# Variants of an antibody Fv against a bacterial Hsp90 ATPase activator homologue

The target was a bacterial Activator of Hsp90 ATPase homologue 1/2-like C-terminal domain-containing protein.

Target sequence (residues unprefixed): MQDIIQREISINASREKIYEAISNPEKVIQWFPETIEGHYTKGEQPVFGFGDHGKNQVYIVDAVPVEYFAFRWVPGGNHFIGDVLSVATTLVEFQISEEQNGSCQVTVKESGFAGLPHDIAESSFNQNSGGWEFMLGRFESYFTEQ

Starting Fv (heavy chain H: and light chain L:, each numbered sequentially): VH: QVQLQESGPGLVKPSETLSLTCTVSGFSGRYLIIHWVRQAPGKGLEWLGVITLTGYAYYNTPFTSRLTISVDTSKNQFSLKLSSVTAADTAVYYCARQLGTFLRHWGQGTLVTVSS VL: EIVLTQSPDFQSVTPKEKVTITCRASQSVWTLLHWYQQKPDQSPKLLIKHTSDLLSGIPSRFSGSGSGTDFTLTINSLEAEDAATYYCQQGSFTRLTFGQGTKLEIK

Computed backbone of the complex, before any changes:
Amino acid sequence: MQDIIQREISINASREKIYEAISNPEKVIQWFPETIEGHYTKGEQPVFGFGDHGKNQVYIVDAVPVEYFAFRWVPGGNHFIGDVLSVATTLVEFQISEEQNGSCQVTVKESGFAGLPHDIAESSFNQNSGGWEFMLGRFESYFTEQ
Amino acid sequence: QVQLQESGPGLVKPSETLSLTCTVSGFSGRYLIIHWVRQAPGKGLEWLGVITLTGYAYYNTPFTSRLTISVDTSKNQFSLKLSSVTAADTAVYYCARQLGTFLRHWGQGTLVTVSS
Amino acid sequence: EIVLTQSPDFQSVTPKEKVTITCRASQSVWTLLHWYQQKPDQSPKLLIKHTSDLLSGIPSRFSGSGSGTDFTLTINSLEAEDAATYYCQQGSFTRLTFGQGTKLEIK
Repeated sequence: MQDIIQREISINASREKIYEAISNPEKVIQWFPETIEGHYTKGEQPVFGFGDHGKNQVYIVDAVPVEYFAFRWVPGGNHFIGDVLSVATTLVEFQISEEQNGSCQVTVKESGFAGLPHDIAESSFNQNSGGWEFMLGRFESYFTEQ
Repeated sequence: QVQLQESGPGLVKPSETLSLTCTVSGFSGRYLIIHWVRQAPGKGLEWLGVITLTGYAYYNTPFTSRLTISVDTSKNQFSLKLSSVTAADTAVYYCARQLGTFLRHWGQGTLVTVSS
Repeated sequence: EIVLTQSPDFQSVTPKEKVTITCRASQSVWTLLHWYQQKPDQSPKLLIKHTSDLLSGIPSRFSGSGSGTDFTLTINSLEAEDAATYYCQQGSFTRLTFGQGTKLEIK
């Protein structure tokens, strides 16, 4: 059972612009969830919407300006709404670091799949592996558009 | 500049498999998302499916039993196969690159006619 | 599945007039609604992304507005080269849908 999905991407933008794209609800909906209901700040539990695919309640774990943003949710097609802290979840972490060439590396790590119920662990890992491929393609394009 | 070019036979016999290739050039990033869209003569745009550069593919529901989309990652080359074709599958077939939630770059399209 | 319904399906228009095309979504797409122009024998061309953001090189006579389920594409002072078919499009997670299209012809 694999526990971790990790992806890296190099973005030619300032770390401030990259952090804004992740942490600002008006920006993050341009590449990640289509909608956010509720407050998008540490300690809150907003609802991410993915159109007709469903909705996911998340818990915002931490938001460290220009460096780090993290949340927990029930991954895959399980579309949990409720108290996120009362169920088994995975942790999604975004980390931003500057590269010497003026670009930034962004690392996305989702961990904890091995701690999920056995009937959803493998399917959630496989579904979110594909999901991150799509979302990072959208993330890259967010910065390369005119 | 990212450019997309569709290629394949223009004529396919009924009951056979339609097979097309989309070649992507001018792309230097790490994450590439390619859609297939078709347009029957005089009709609107019909979304067929999508694939990532590492092979995660999703299909429009009516096509799930007949459609396969694949990728050769080393060539940035994407393939579409539609089995058991009929005259209703006659259309211009496009590949297009997704940015955000929209399709920014389109191929020129290739007409496929299904006829005996 | 989110269904996009455009209105009208077809319109004969006179140059210099203001033209309005609507797109209605079966459920909210917030502002993630995009517009394409397709001229005969050409590929679709993206005009407007995210409801109102004009792509570089698109004439300023084109504008978009709306949110949620109701969206509008407006052409202020139509030109002959604007005769084309227009499509709205939304994308959720891994799926896209298009409106059925609106064809504009010059009178």

Nothing was measured in a laboratory: the structures were computed, and each effect was judged by how a model rated the interface.

## Step 1: H:Y31K

H:Y31 in CDR-H1 lay against target I9, E133, L136 and G137 and hydrogen-bonded to the backbone of E8. Changing it to lysine lowered predicted affinity, so the starting design remained the parent sequence. The model could not place the variant reliably. A flexible, charged chain was probably a poor substitute for a ring on this partly hydrophobic patch.

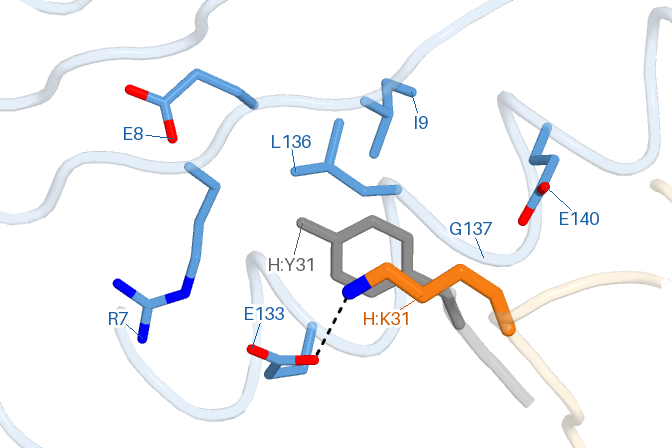
H:Y31K, with the old side chain in gray, the new one in orange and target R7, E8, I9, E133, L136, G137 and E140 in blue. Only one of the repeated predictions is pictured each time, with dashes for its possible hydrogen bonds; the text goes by what most predictions agree on, which may be fewer bonds.

## Step 2: L:S56L

L:S56 in CDR-L2, which had no consistent contact with the target, became leucine. The variant ranked about the same and was not kept. Leucine found no steady partner either, suggesting that this position lay outside the binding surface. Elsewhere, L:I2 lost its contacts with target D52 at no evident cost.

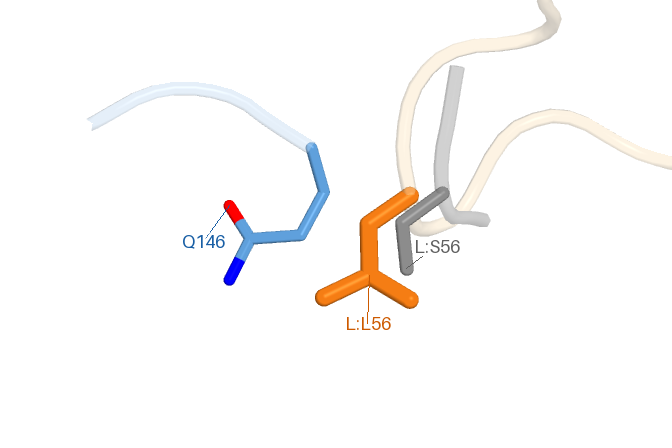
L:S56L, shown with target Q146.

## Step 3: L:F93T

Threonine replaced L:F93, a CDR-L3 residue resting on target H53, G131 and M135. This variant was predicted to bind more weakly and was set aside. No dependable pose emerged, but a small polar side chain presumably could not cover the surface that the phenyl ring had occupied.

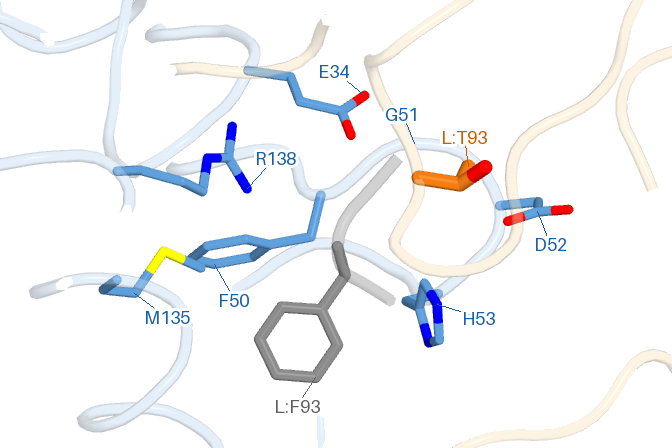
L:F93T laid onto the parent's pose, with target E34, F50, G51, D52, H53, M135 and R138.

## Step 4: H:G100D

H:G100 in CDR-H3 hydrogen-bonded through its backbone to target R138 and S141. With aspartate there, the design was less likely to bind, by the model, and the parent sequence stood. The variant's placement was uncertain. Despite the nearby R138, the site may have been unsuited to a carboxylate, which is costly to remove from water.

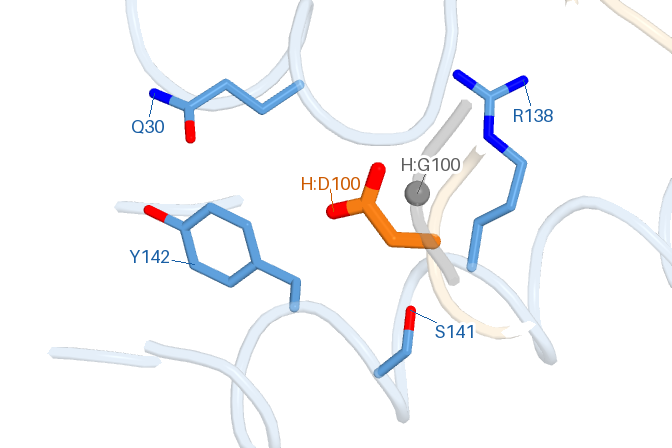
H:G100D, shown with target Q30, R138, S141 and Y142.

## Step 5: L:L55D and L:S56A

Neither of these CDR-L2 residues touched the target consistently. Changing them to aspartate and alanine left predicted affinity essentially unchanged, and the pair was not adopted. L:D55 sat near the likewise negative target E145, while L:A56 remained unengaged. L:I2 packing and an L:S92 hydrogen bond, both with target D52, were lost, apparently with little consequence.

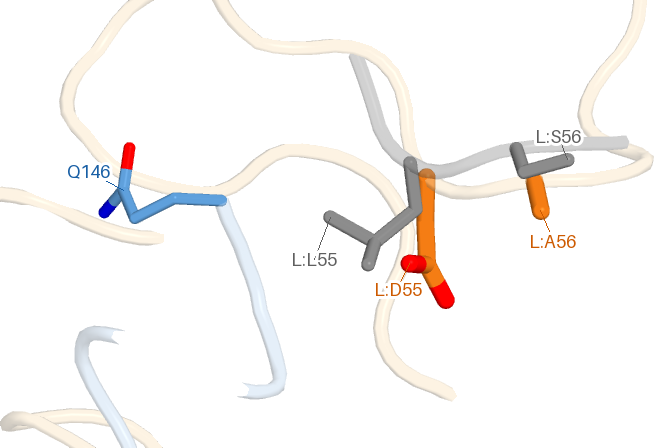
L:L55D and L:S56A, shown with target Q146.

## Step 6: H:Y58L

H:Y58 in CDR-H2, which leaned on target F134, was changed to leucine. The variant ranked lower and was dropped. It gave no trustworthy pose to inspect. Hydrophobicity alone seemed insufficient here, and the ring, reach or hydroxyl of tyrosine may have mattered.

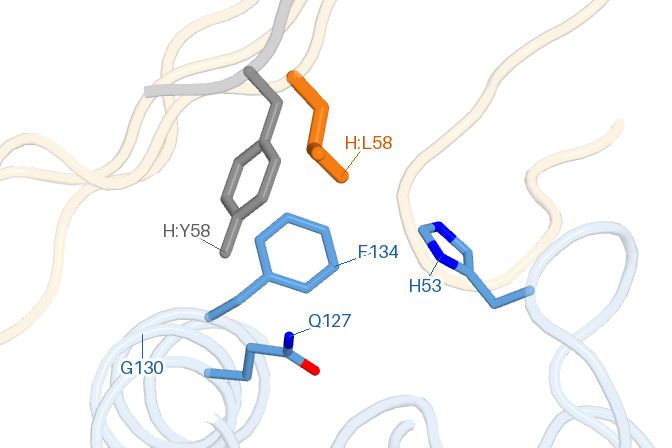
H:Y58L, shown with target H53, Q127, G130 and F134.

## Step 7: H:Y56L and H:Q98M

H:Y56 in CDR-H2 covered the helical target residues S129, G130 and E133, whereas H:Q98 in CDR-H3 only grazed R138. With leucine and methionine in their places, the design was expected to be a weaker binder and was not kept. The model settled on no clear arrangement, and this step alone could not divide the loss between the changes.

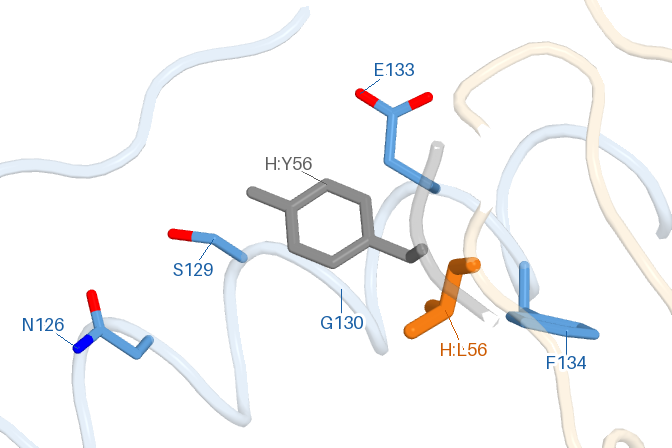
H:Y56L, shown with target N126, S129, G130, E133 and F134.

## Step 8: H:Y56L

The tyrosine over target S129, G130 and E133 was next changed to leucine on its own. Predicted affinity was lower, and the parent sequence was retained. The pose was again uncertain, but this change was evidently enough for a loss without H:Q98M. A flat ring probably fitted the shallow helix surface at G130 better than a branched side chain did.

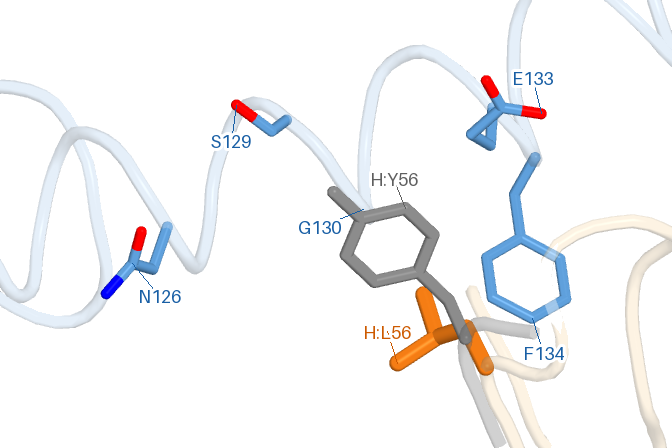
H:Y56L alone, with target N126, S129, G130, E133 and F134.

## Step 9: H:T101R

H:T101 in CDR-H3, in only marginal contact with target R138, became arginine. The variant was predicted to bind far more tightly and became the parent sequence.

H:R101 hydrogen-bonded to the backbone of target I29, F32 and P33 and lay along E34, forming a salt bridge with it. Arginine's length and multiple hydrogen-bond donors probably let it reach acceptors that threonine could not. This appeared to outweigh both the nearby positive charge of R138 and the loss of L:I2 packing and an L:S92 hydrogen bond at D52.

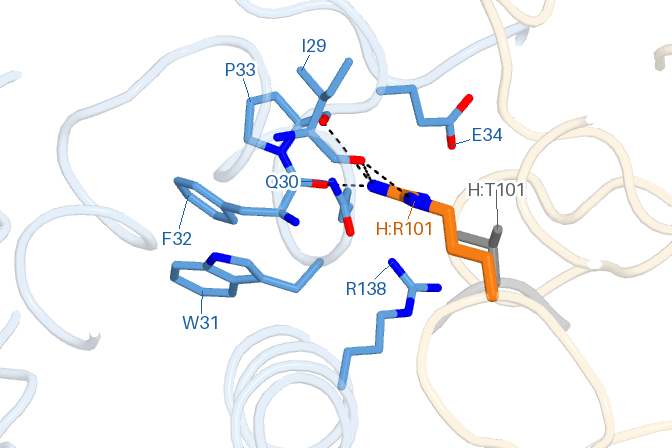
H:T101R, shown with target I29, Q30, W31, F32, P33, E34 and R138.

## Step 10: H:G100I

In the new parent sequence, H:G100 offered just a backbone hydrogen bond to target S141. Isoleucine gave much higher predicted affinity and was carried forward.

H:I100 kept that bond and nestled against S141, Y142 and E145. Its neighbour H:R101 also gained a hydrogen bond to the Q30 backbone and contact with W31. The nonpolar side chain likely filled space that glycine had left empty, and it may have steadied the loop. That reading also fitted the loss with the charged aspartate in step 4.

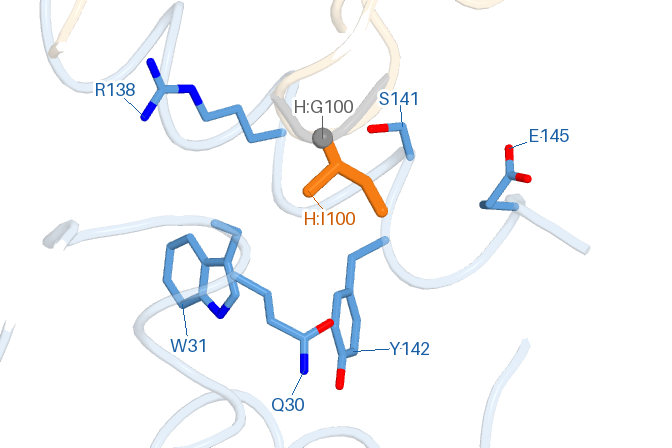
H:G100I, shown with target Q30, W31, R138, S141, Y142 and E145.

## Step 11: H:G29A and H:I100V

Alanine replaced H:G29 in CDR-H1, which just brushed target E140, and valine replaced H:I100, which met S141, Y142 and E145. The pair ranked far lower and was discarded. No reliable pose was available to explain so large an effect from such small changes. Valine may have underfilled the site, or alanine may have disturbed a loop shape that needed glycine.

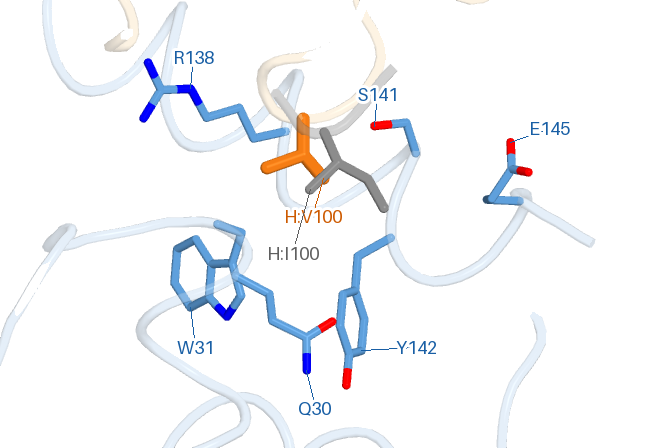
H:I100V laid onto the parent's pose, with target Q30, W31, R138, S141, Y142 and E145.

## Step 12: L:F93E

L:F93 now contacted target F50, H53 and M135, and its backbone hydrogen-bonded to E34 and R138. Glutamate made the design much less likely to bind, by the model, and was not retained.

L:E93 preserved the backbone bonds and the H53 contact, but lost F50 and M135 and brought a negative charge close to D52. H:R101 lost its E34 salt bridge and its bond to P33, and L:S92 its bond to the D52 backbone. Together with step 3, this suggested a need for a large nonpolar side chain, with repulsion probably adding to the cost here.

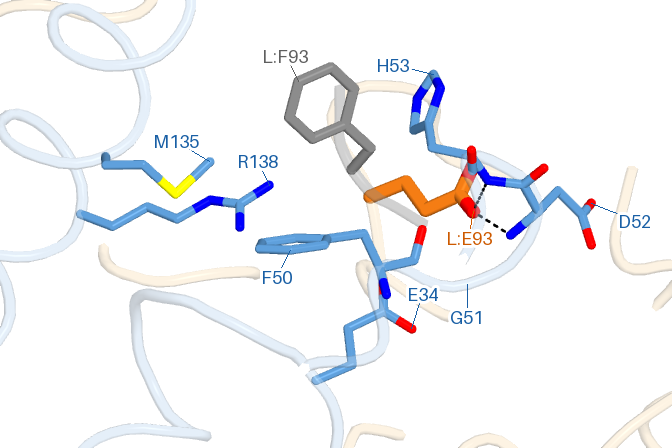
L:F93E, shown with target E34, F50, G51, D52, H53, M135 and R138.

## Step 13: H:L99T

H:L99 in CDR-H3, lying against target S141 and E145, became threonine. The ranking hardly moved, so leucine stayed. Threonine touched the same residues, and this polar surface seemed to accept either side chain. L:I2 regained contact with target D52, while L:S92 lost its bond to that residue's backbone.

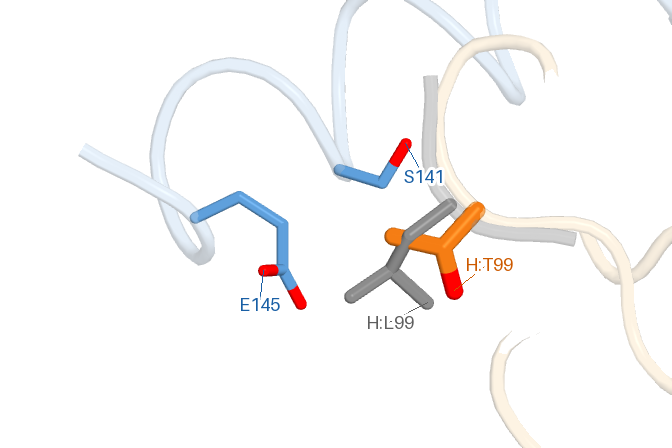
H:L99T, shown with target S141 and E145.

## Step 14: H:Y31F and L:W30V

H:Y31 covered target I9, E133, L136 and G137 and hydrogen-bonded to E8 and E140, while L:W30 in CDR-L1 rested on T35. With phenylalanine and valine substituted, the design was expected to be a stronger binder and became the parent sequence.

H:F31 gave up the E8 bond but kept the packing and its backbone bond to E140, suggesting that the ring mattered more than the hydroxyl. L:V30 only skimmed E34 and T35, and L:I2 gained a backbone hydrogen bond to D52. These contacts did not clearly explain the gain, and neither change was tested alone.

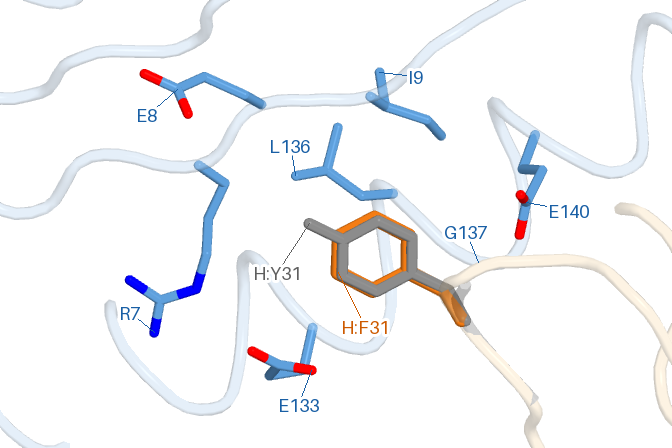
H:Y31F, shown with target R7, E8, I9, E133, L136, G137 and E140.

## Step 15: H:I33L and H:T54K

Leucine replaced H:I33 in CDR-H1, which touched target F134 and G137, and lysine replaced H:T54 in CDR-H2, which lay against E133 and hydrogen-bonded to it. Predicted affinity was higher, and both changes were carried forward.

H:L33 kept the same partners, while H:K54 formed a salt bridge with E133, although near the positive R7. H:Y58 exchanged its F134 contact for a hydrogen bond to the G130 backbone. The salt bridge was a plausible contributor, but its effect could not be separated from that of the leucine.

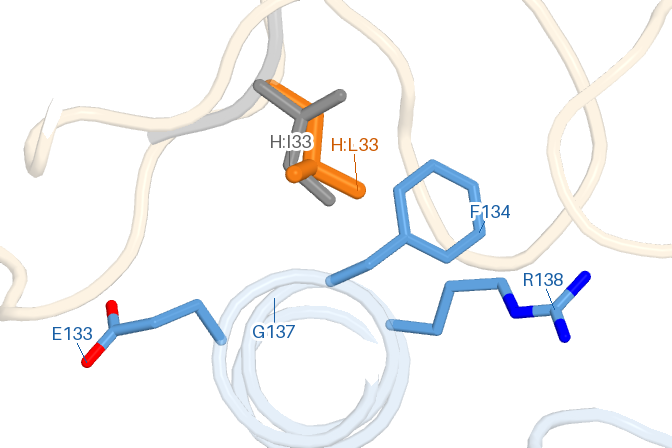
H:I33L, shown with target E133, F134, G137 and R138.

## Step 16: H:R30F and L:G91Q

H:R30 in CDR-H1 hydrogen-bonded to the backbone of target E8 and, through its own backbone, to E140. L:G91 in CDR-L3 scarcely reached E34. Changing them to phenylalanine and glutamine gave a variant that ranked about level with the parent sequence and was not adopted.

H:F30 lost the E8 bond but lay against I9, S10 and E140, and L:Q91 met F134 and hydrogen-bonded to R138. H:F102 gained contact with Q146, whereas H:R101 lost its packing against E34 and L:S92 its bond to the F50 backbone. The gains and losses may have cancelled.

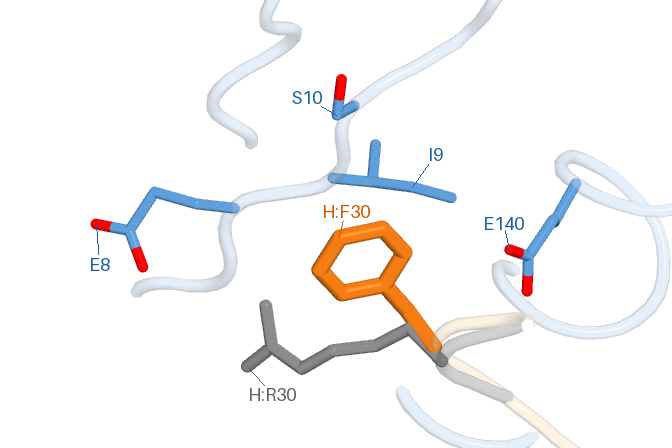
H:R30F, shown with target E8, I9, S10 and E140.

## Step 17: H:F31H and H:L33W

Histidine replaced H:F31, which covered target I9, E133, L136 and G137, and tryptophan replaced H:L33, which abutted F134 and G137. The design was predicted to bind far more weakly and was rejected. It could not be positioned with confidence. Histidine may have been too polar for its patch, tryptophan too bulky against the helix, or both.

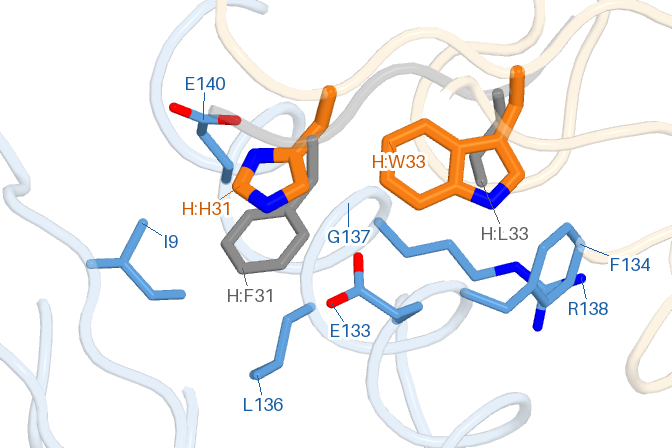
H:F31H and H:L33W, shown with target I9, E133, F134, L136, G137, R138 and E140.

## The final design and what the predictions favored

The best design was that of step 15, which carried H:Y31F, H:I33L, H:T54K, H:G100I, H:T101R and L:W30V. It ranked far higher than the start, and its interface was predicted with confidence.

Final sequence: VH: QVQLQESGPGLVKPSETLSLTCTVSGFSGRFLLIHWVRQAPGKGLEWLGVITLKGYAYYNTPFTSRLTISVDTSKNQFSLKLSSVTAADTAVYYCARQLIRFLRHWGQGTLVTVSS VL: EIVLTQSPDFQSVTPKEKVTITCRASQSVVTLLHWYQQKPDQSPKLLIKHTSDLLSGIPSRFSGSGSGTDFTLTINSLEAEDAATYYCQQGSFTRLTFGQGTKLEIK

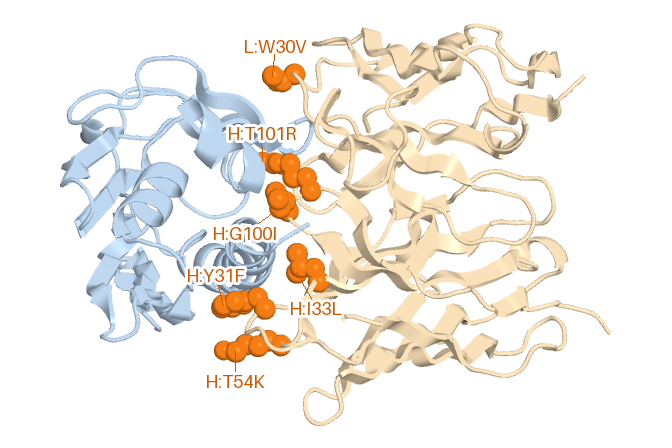
The final complex, with the target in pale blue, the binder in pale orange and side chains that differ from the start as orange spheres.

The largest predicted gains came from CDR-H3. The model favored arginine at H:101, reaching target E34 and the backbone between I29 and P33, and isoleucine at H:100, against W31, S141 and Y142. Around these it preferred aromatic rings: H:F31 over I9 and L136, H:Y56 and H:Y58 near G130, and L:F93 against H53 and M135. Leucine at H:33 and lysine at H:54, the latter facing E133, were favored as a pair, as were H:F31 and L:V30. The changes tried at L:55, L:56 and H:99 made little difference.

The predictions argued against lysine at H:31, acidic residues at H:100 or L:93, and trading the rings at H:56, H:58 or L:93 for smaller side chains. They also strongly disfavored two combinations: H:A29 with H:V100, and H:H31 with H:W33.